# Fitting a helical minibinder to 5-hydroxyisourate hydrolase

How does a helical binder grip a surface that is part greasy and part polar? This site on bacterial 5-hydroxyisourate hydrolase mixes aliphatic side chains with histidines, hydroxyls and charges, spread over strands and loops. Covering the hydrocarbon sheds water favorably, but burying a polar group without a partner has a cost.

The target: MRNPILILLILFSTFIQAQEKYQLSSHILDISQGKPAPNVKIALSKQDKNQNWVLIDEKYTDNNGRIKDFLKEESNKNNNGVYKLTFYITPYFEKLKQKTFYPFIEVVFEIKDNQHYHIPITLSPYGYSTYRGN

The starting minibinder: SPEERARARAYRRLYRSLRLLASGNYSPREARRAVRSLRDMARQGFPEAFPIVLAVLSLRLDPAKFREIHRVIEEVFTEDD

The two are predicted to dock like this:
């Protein structure tokens, strides 16, 4: 007879091994509309030793205005460095028939440890703010 | 005018939420309710609700409480009915 506890332990082990972890997330909150901002392109760049920006990744926010999967975590390797998120918000406001002051928004920050970094923005046509979230 | 009365009601709703959040003394449930009220105001054509409240809170709250309010905003904006 097969041992169901052993089968469950094997399935659990394979599940853990397949799980991906990401160190950086972002979120766009349209505070003038009281809604998240879906389908907005966000570009992630890392600064190289010559202080030039190198594109690392480029993704669109989901239906909740989130990107959860920037900067994959890898064993014995860190993502420390200076990064920039570029929020391409103009097409979003154009669909709302709103004018914005901003052609795009850039947020520069530094990763110095292995903790998770969450970099949201609150957004309106006239202003934005950003904080390191949780 | 009806428009002036509607604005007055909106500012009273905003003030109630602002008073609670600025106090720094609230339960998680109270914070979510206050933020939902502000979200609903924004959705109902009062787009300055959060800009006004966040400006005041940035001056009244310590950084940890201010970040907590932003976390509640993220949660409330993404809860579906």
């Amino acid at each position: 007879m097969r041992n169901p506890i052993l089968i469950l332990l094997i399935l659990f082990s394979t599940f853990i091994q397949a799980q991906e972890k990401y160190q950086l997330s972002s979120h766009i909150l349209d505070i003038s509309q009281g809604k998240p901002a879906p389908n907005v392109k966000i570009a992630l760049s890392k600064q190289d030793k010559n202080q030039n920006w190198v594109l690392i990744d480029e993704k669109y926010t989901d239906n909740n205005g989130r990107i959860k999967d920037f900067l994959k975590e890898e064993s014995n390797k860190n993502n420390n460095g200076v990064y920039k998120l570029t929020f391409y918000i103009t097409p979003y406001f154009e669909k709302l028939k709103q004018k914005t002051f901003y052609p795009f928004i850039e947020v520069v920050f530094e990763i110095k440890d292995n903790q998770h970094y969450h970099i949201p923005i609150t957004l309106s046509p006239y202003g934005y703010s950003t904080y390191r979230g949780n | 005018s009806p428009e002036e009365r509607a604005r007055a009601r909106a500012y009273r709703r905003l003030y109630r939420s602002l008073r609670l959040l600025a106090s720094g003394n609230y339960s998680p449930r109270e914070a979510r309710r206050a933020v939902r009220s502000l979200r609903d105001m924004a959705r109902q054509g009062f787009p300055e609700a959060f800009p006004i409240v966040l400006a005041v809170l940035s001056l009244r709250l310590d950084p940890a409480k201010f970040r907590e309010i932003h976390r509640v905003i993220e949660e409330v904006f993404t809860e579906d009915d």

Nothing here is measured; all structures and outcomes are predictions. Each trial edits the best binder so far, called the template.

## Trial 1

Introduced into this binder, P47→G/P51→E/F77→L is a predicted improvement for binding. In helix 3, G47 gives up most of proline's contact with target S32, while E51 trades packing on target I31 for a hydrogen bond to S124. In helix 4, L77 covers the same target patch as phenylalanine: L29, I31, G34 and K35. The credit cannot be divided, and all three edits enter the template.

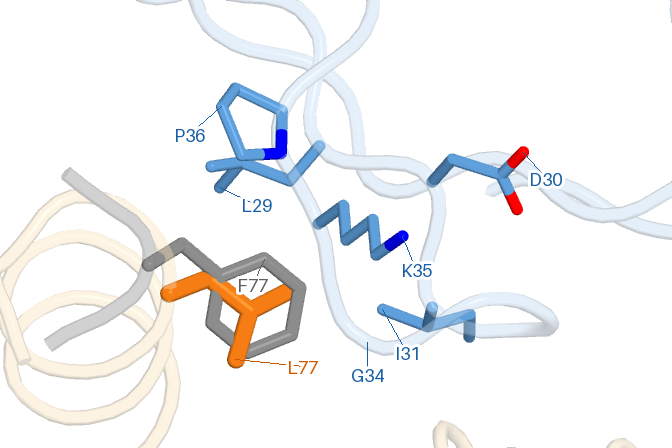
F77→L beside target L29, I31, G34 and K35, with the old side chain gray, the new one orange and the target blue. Throughout, dashed lines are the polar contacts of just the one model drawn; the text counts only contacts that most of the models share.

## Trial 2

With A42→I/G47→K/L77→F, predicted affinity falls sharply. I42 in helix 2 settles against target S32 and Q33, K47 bonds to the S32 backbone, and F77 covers its old patch. However, binder T78 loses its contacts with target H27 and R66. The added bulk may shift the binder's seating.

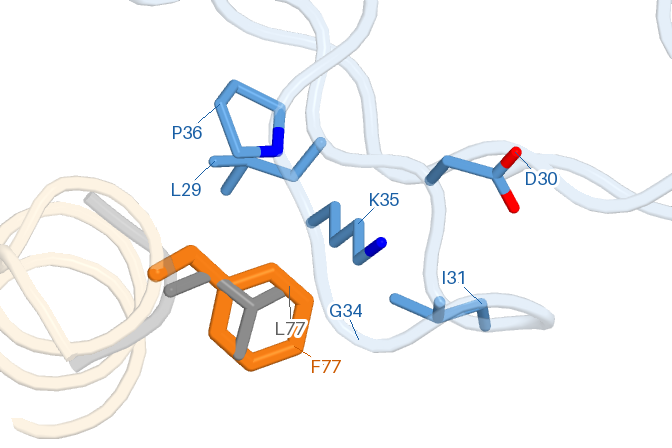
L77→F beside target L29, I31, G34 and K35.

## Trial 3

Incorporating E51→A/L54→V/L77→V is expected to reduce affinity. A51 and V54 in helix 3 both rest on target I31, but the bond to S124 disappears. The shorter V77 leaves target I31 and G34 and picks up P36. Either loss could contribute.

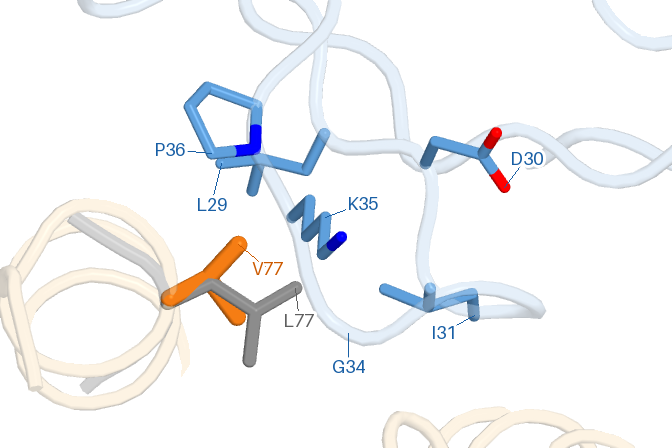
L77→V among target L29, I31, K35 and P36.

## Trial 4

Per the model, binding after R71→Y moves upward. The helix 4 arginine only grazes target N134, whereas tyrosine lies against both Y131 and N134. Its flat ring probably gives the target's C-terminal loop a better surface to rest on. Y71 joins the template.

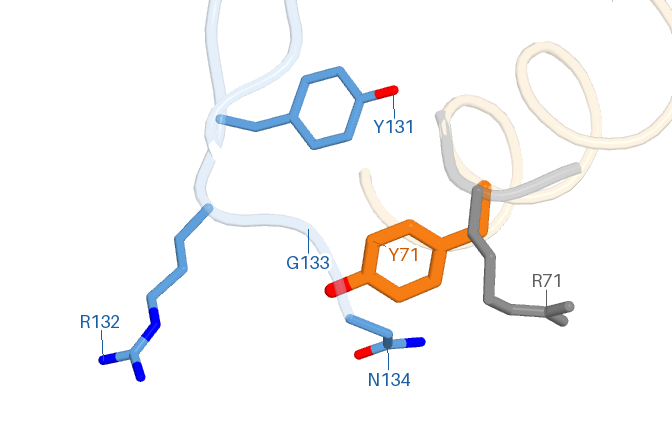
R71→Y next to target Y131 and N134.

## Trial 5

When introduced into this binder, R39→E/Y71→V/E74→A severely impairs modelled binding. E39 in helix 2 nearly loses target G34, and V71 hardly reaches the terminal loop. In helix 4, alanine cannot replace E74's hydrogen bonds to target H27, H118 and Y131. That loss is a likely culprit, though all three edits remove contact.

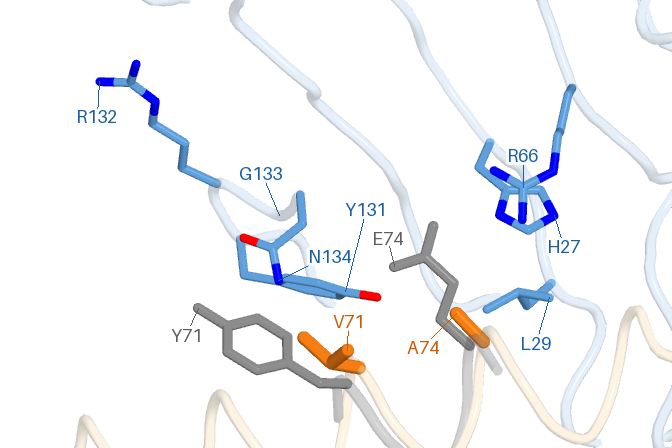
E74→A and Y71→V near target H27, L29, Y131 and N134.

## Trial 6

If T78→S is made, predicted binding is comparable. Removing a methyl group near the end of helix 4 gives up packing on target H27 and P36, which apparently contributes little. The template keeps threonine.

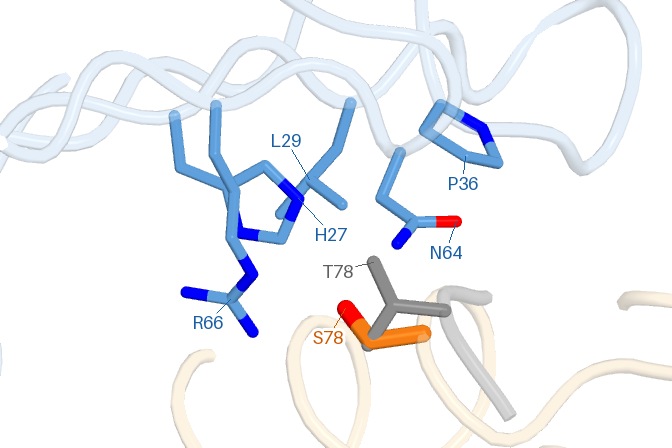
T78→S near target H27, P36 and R66.

## Trial 7

Introduced into this binder, A49→M is predicted to be neutral. Neither side chain at this helix 3 position holds a contact with the target. Nearby, binder E51 exchanges its bond to target S124 for packing on I31, with no net benefit. The edit is not kept.

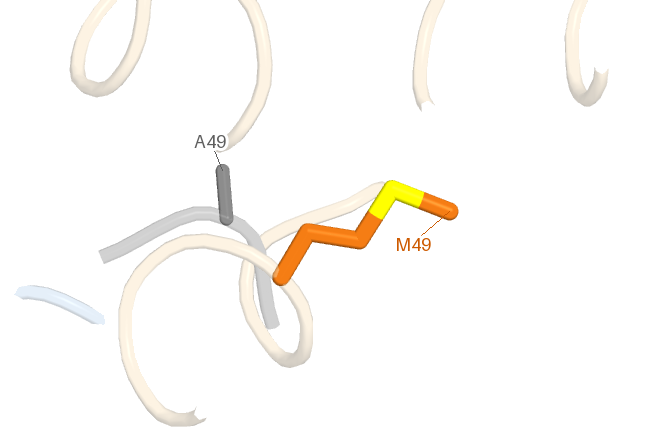
A49→M, with no target residue close enough to draw.

## Trial 8

With F50→Y/E51→Q/L77→I, computed affinity falls. Y50 in helix 3 still sits on target I31, Q51 still bonds to S124, and I77 adds P36 to leucine's patch. The contacts do not explain the decline.

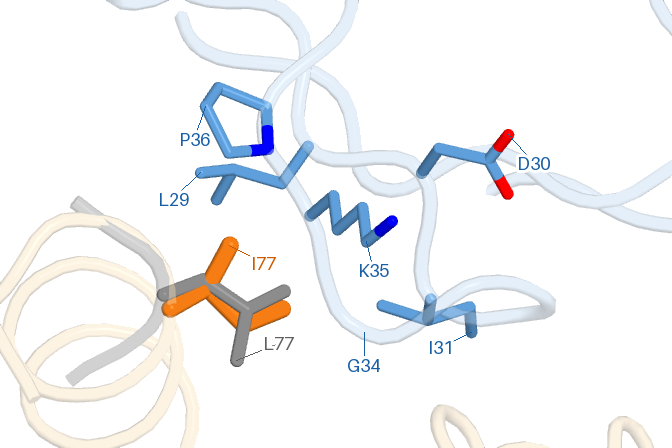
L77→I beside target L29, I31 and P36.

## Trial 9

Incorporating R39→Y/E51→D/I73→L is expected to reduce affinity greatly. Y39 keeps target G34, D51 keeps the bond to S124, and L73 in helix 4 only brushes the target. Meanwhile, binder L77 slips off target I31 and G34. Perhaps the shorter acid or its companion edits disturb the fit.

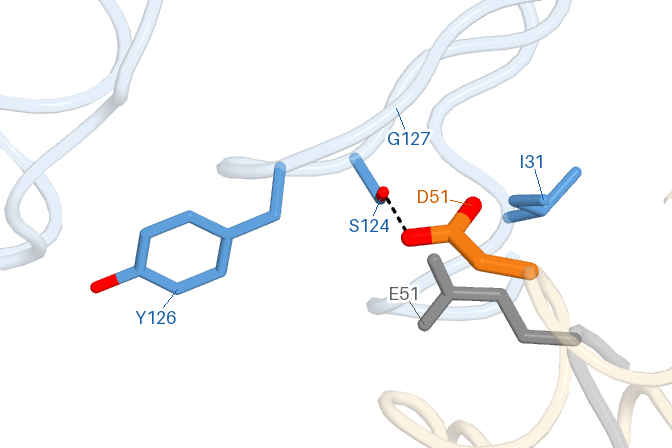
E51→D near target I31 and S124.

## Trial 10

Per the model, binding after G47→F/E51→L/E74→D moves far downward. No reliable bound arrangement emerges, so the new contacts are unknown. Phenylalanine could crowd the loop around target S32, leucine's side chain cannot hydrogen-bond to S124, and aspartate may fall short of the target histidines.

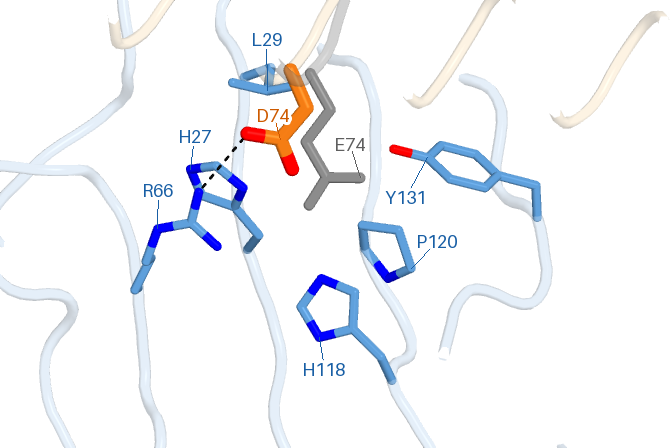
E74→D with target H27, L29, H118 and Y131.

## Trial 11

When introduced into this binder, H70→Q has essentially no predicted effect on binding. Glutamine lies against target Y131 just as histidine does, suggesting that this helix 4 contact does not need a ring. H70 stays.

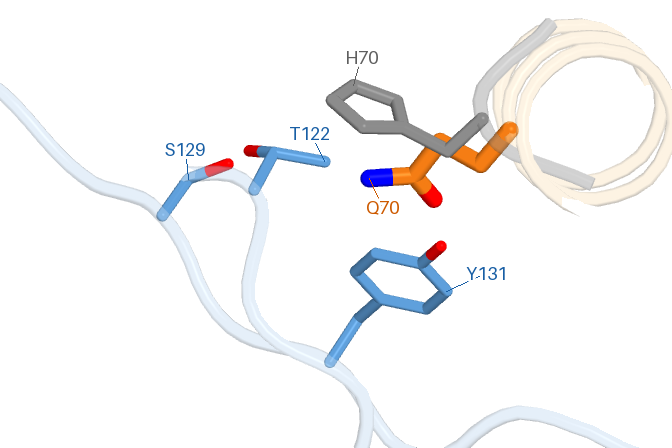
H70→Q near target T122, S129 and Y131.

## Trial 12

If H70→R/Y71→L/T78→D is made, binding is expected to be much poorer. R70 adds a hydrogen bond to target S129, and D78 forms a salt bridge with R66, but L71 loses target Y131. Exposed polar pairs compete with water and may not repay the loss of tyrosine's packing.

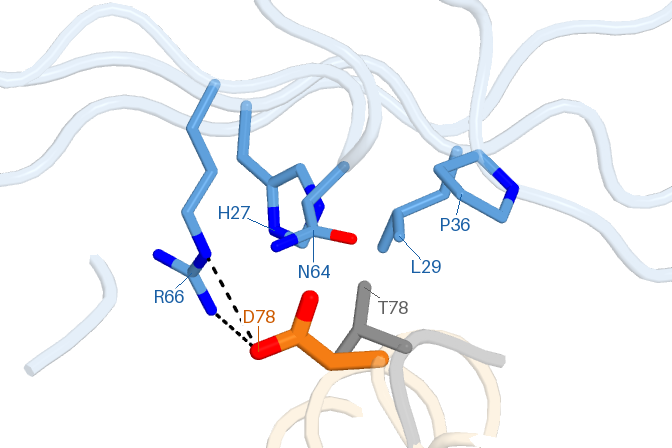
T78→D near target H27 and R66.

## Trial 13

Introduced into this binder, A49→M/S58→H/T78→S is a predicted improvement. M49 and H58, both in helix 3, make no lasting target contact, and S78 makes only glancing ones. Elsewhere, binder H70 gains a hydrogen bond to target T122, while binder E51 and L54 settle on target I31. E51's bond to S124 and L77's packing on I31 are lost.

M49 and S78 are each neutral alone, so H58 or the combination may act indirectly. All three enter the template.

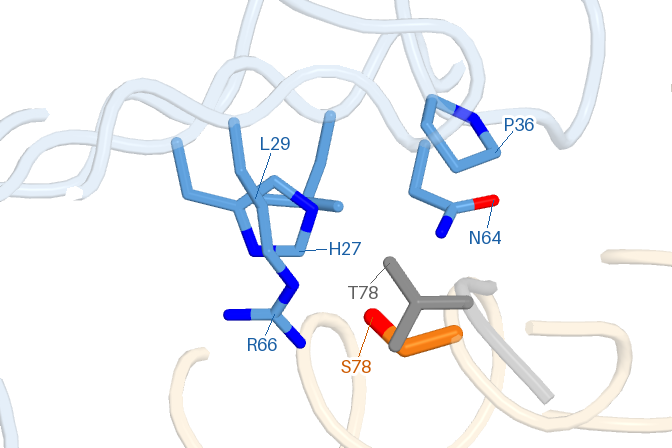
T78→S near target H27, L29 and R66.

## Trial 14

With Y71→R/I73→V/E74→Y, modelled affinity falls steeply. R71 gives up packing on target Y131 and a hydrogen bond to the R132 backbone, reversing the helpful edit of trial 4. V73 remains marginal. Y74 reproduces glutamate's contacts, including the bonds to target H27 and H118, although a neutral phenol may be a weaker partner than a carboxylate.

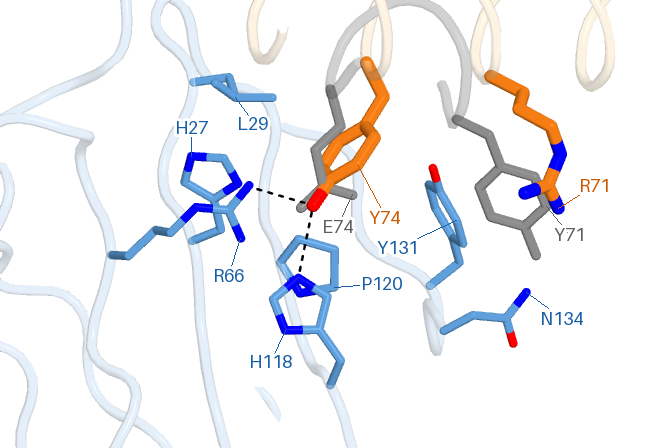
E74→Y and Y71→R near target H27, H118 and Y131.

## Trial 15

Incorporating R39→N/E51→S/Y71→W is predicted to reduce affinity. N39 adds a bond to the backbone of target G34, and W71 preserves tyrosine's contacts while reaching N134. The clearest loss is at S51, which seems too short to cover target I31 and S124.

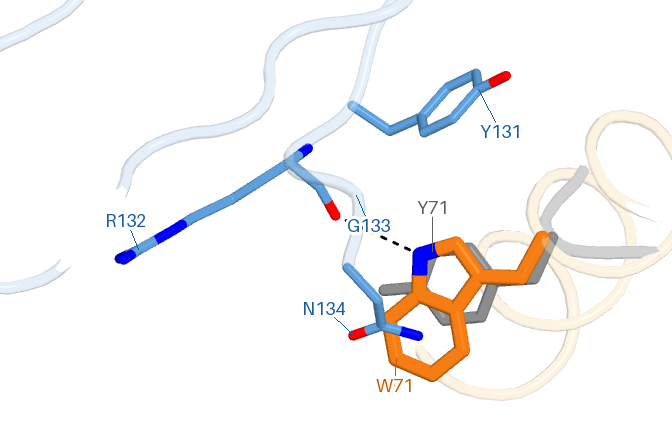
Y71→W against target Y131, R132 and N134.

## Trial 16

Per the model, binding after F66→Y/I73→P/L77→H moves far downward. The complex is too uncertain to assign contacts to these helix 4 edits. F66 and I73 only skim the target in the template, but proline could break the helix, and H77 would bring a polar ring to target L29.

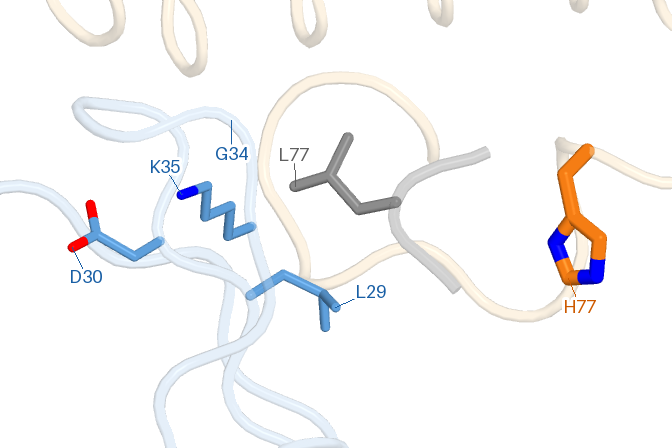
L77→H near target L29, G34 and K35, with the variant laid onto the template's pose.

## Trial 17

When introduced into this binder, E51→W/H70→M/S78→Q greatly impairs predicted binding. W51 keeps target I31 and trades S124 for G127 and Y128, while Q78 bonds to R66. M70 loses target T122, and the unchanged binder Y71 lets go of target Y131 and R132. The weakened hold on the terminal loop plausibly outweighs the gains.

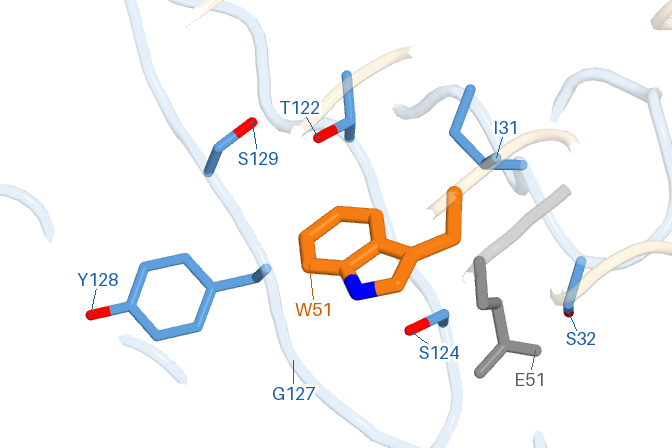
E51→W among target I31, S124, G127 and Y128.

## Trial 18

If F50→N/I73→L/S78→E is made, binding is expected to be poorer. N50 bonds to the backbone of target I31, L73 packs on L29, and E78 pairs with H27 and R66. Against that, binder H70 loses target T122, and the small, polar N50 probably shields I31 less well than phenylalanine.

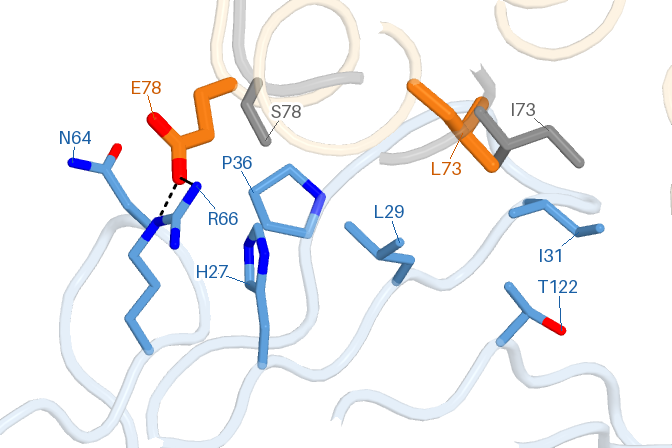
S78→E and I73→L near target H27, L29 and R66.

## What this target wants

The best design comes from trial 13 and carries P47→G/A49→M/P51→E/S58→H/R71→Y/F77→L/T78→S. Its modelled interface is confident, and it is predicted to bind far better than the start.

Its sequence: SPEERARARAYRRLYRSLRLLASGNYSPREARRAVRSLRDMARQGFGEMFEIVLAVLHLRLDPAKFREIHYVIEEVLSEDD

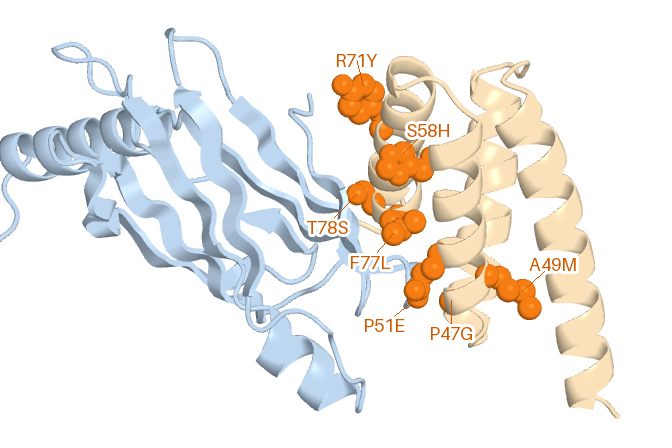
The final complex, with the target pale blue, the binder pale orange and side chains changed from the start as orange spheres.

The predictions favor hydrophobic cover for the target's aliphatic patch, with binder F50 and L54 on target I31 and binder L77 on target L29. Beside them, binder E51 reaches target I31 and S124, while binder R39 and R43 lie over target G34.

On the polar side, they favor binder E74, whose carboxylate bridges target H27 and H118, and binder Y71, whose ring meets target Y131. Only Y71 shows a gain in isolation; support for the others comes from contacts and grouped edits. Binder H70 bonds to target T122, though glutamine is tolerated in an earlier template, and a small hydroxyl side chain suffices at binder position 78.

The predictions argue against shortening binder E74, replacing Y71 with a nonaromatic residue, adding bulk at position 47 or putting proline within helix 4, although each comes bundled with other edits. New hydrogen bonds and salt bridges at the rim offer no expected rescue when existing contacts are lost.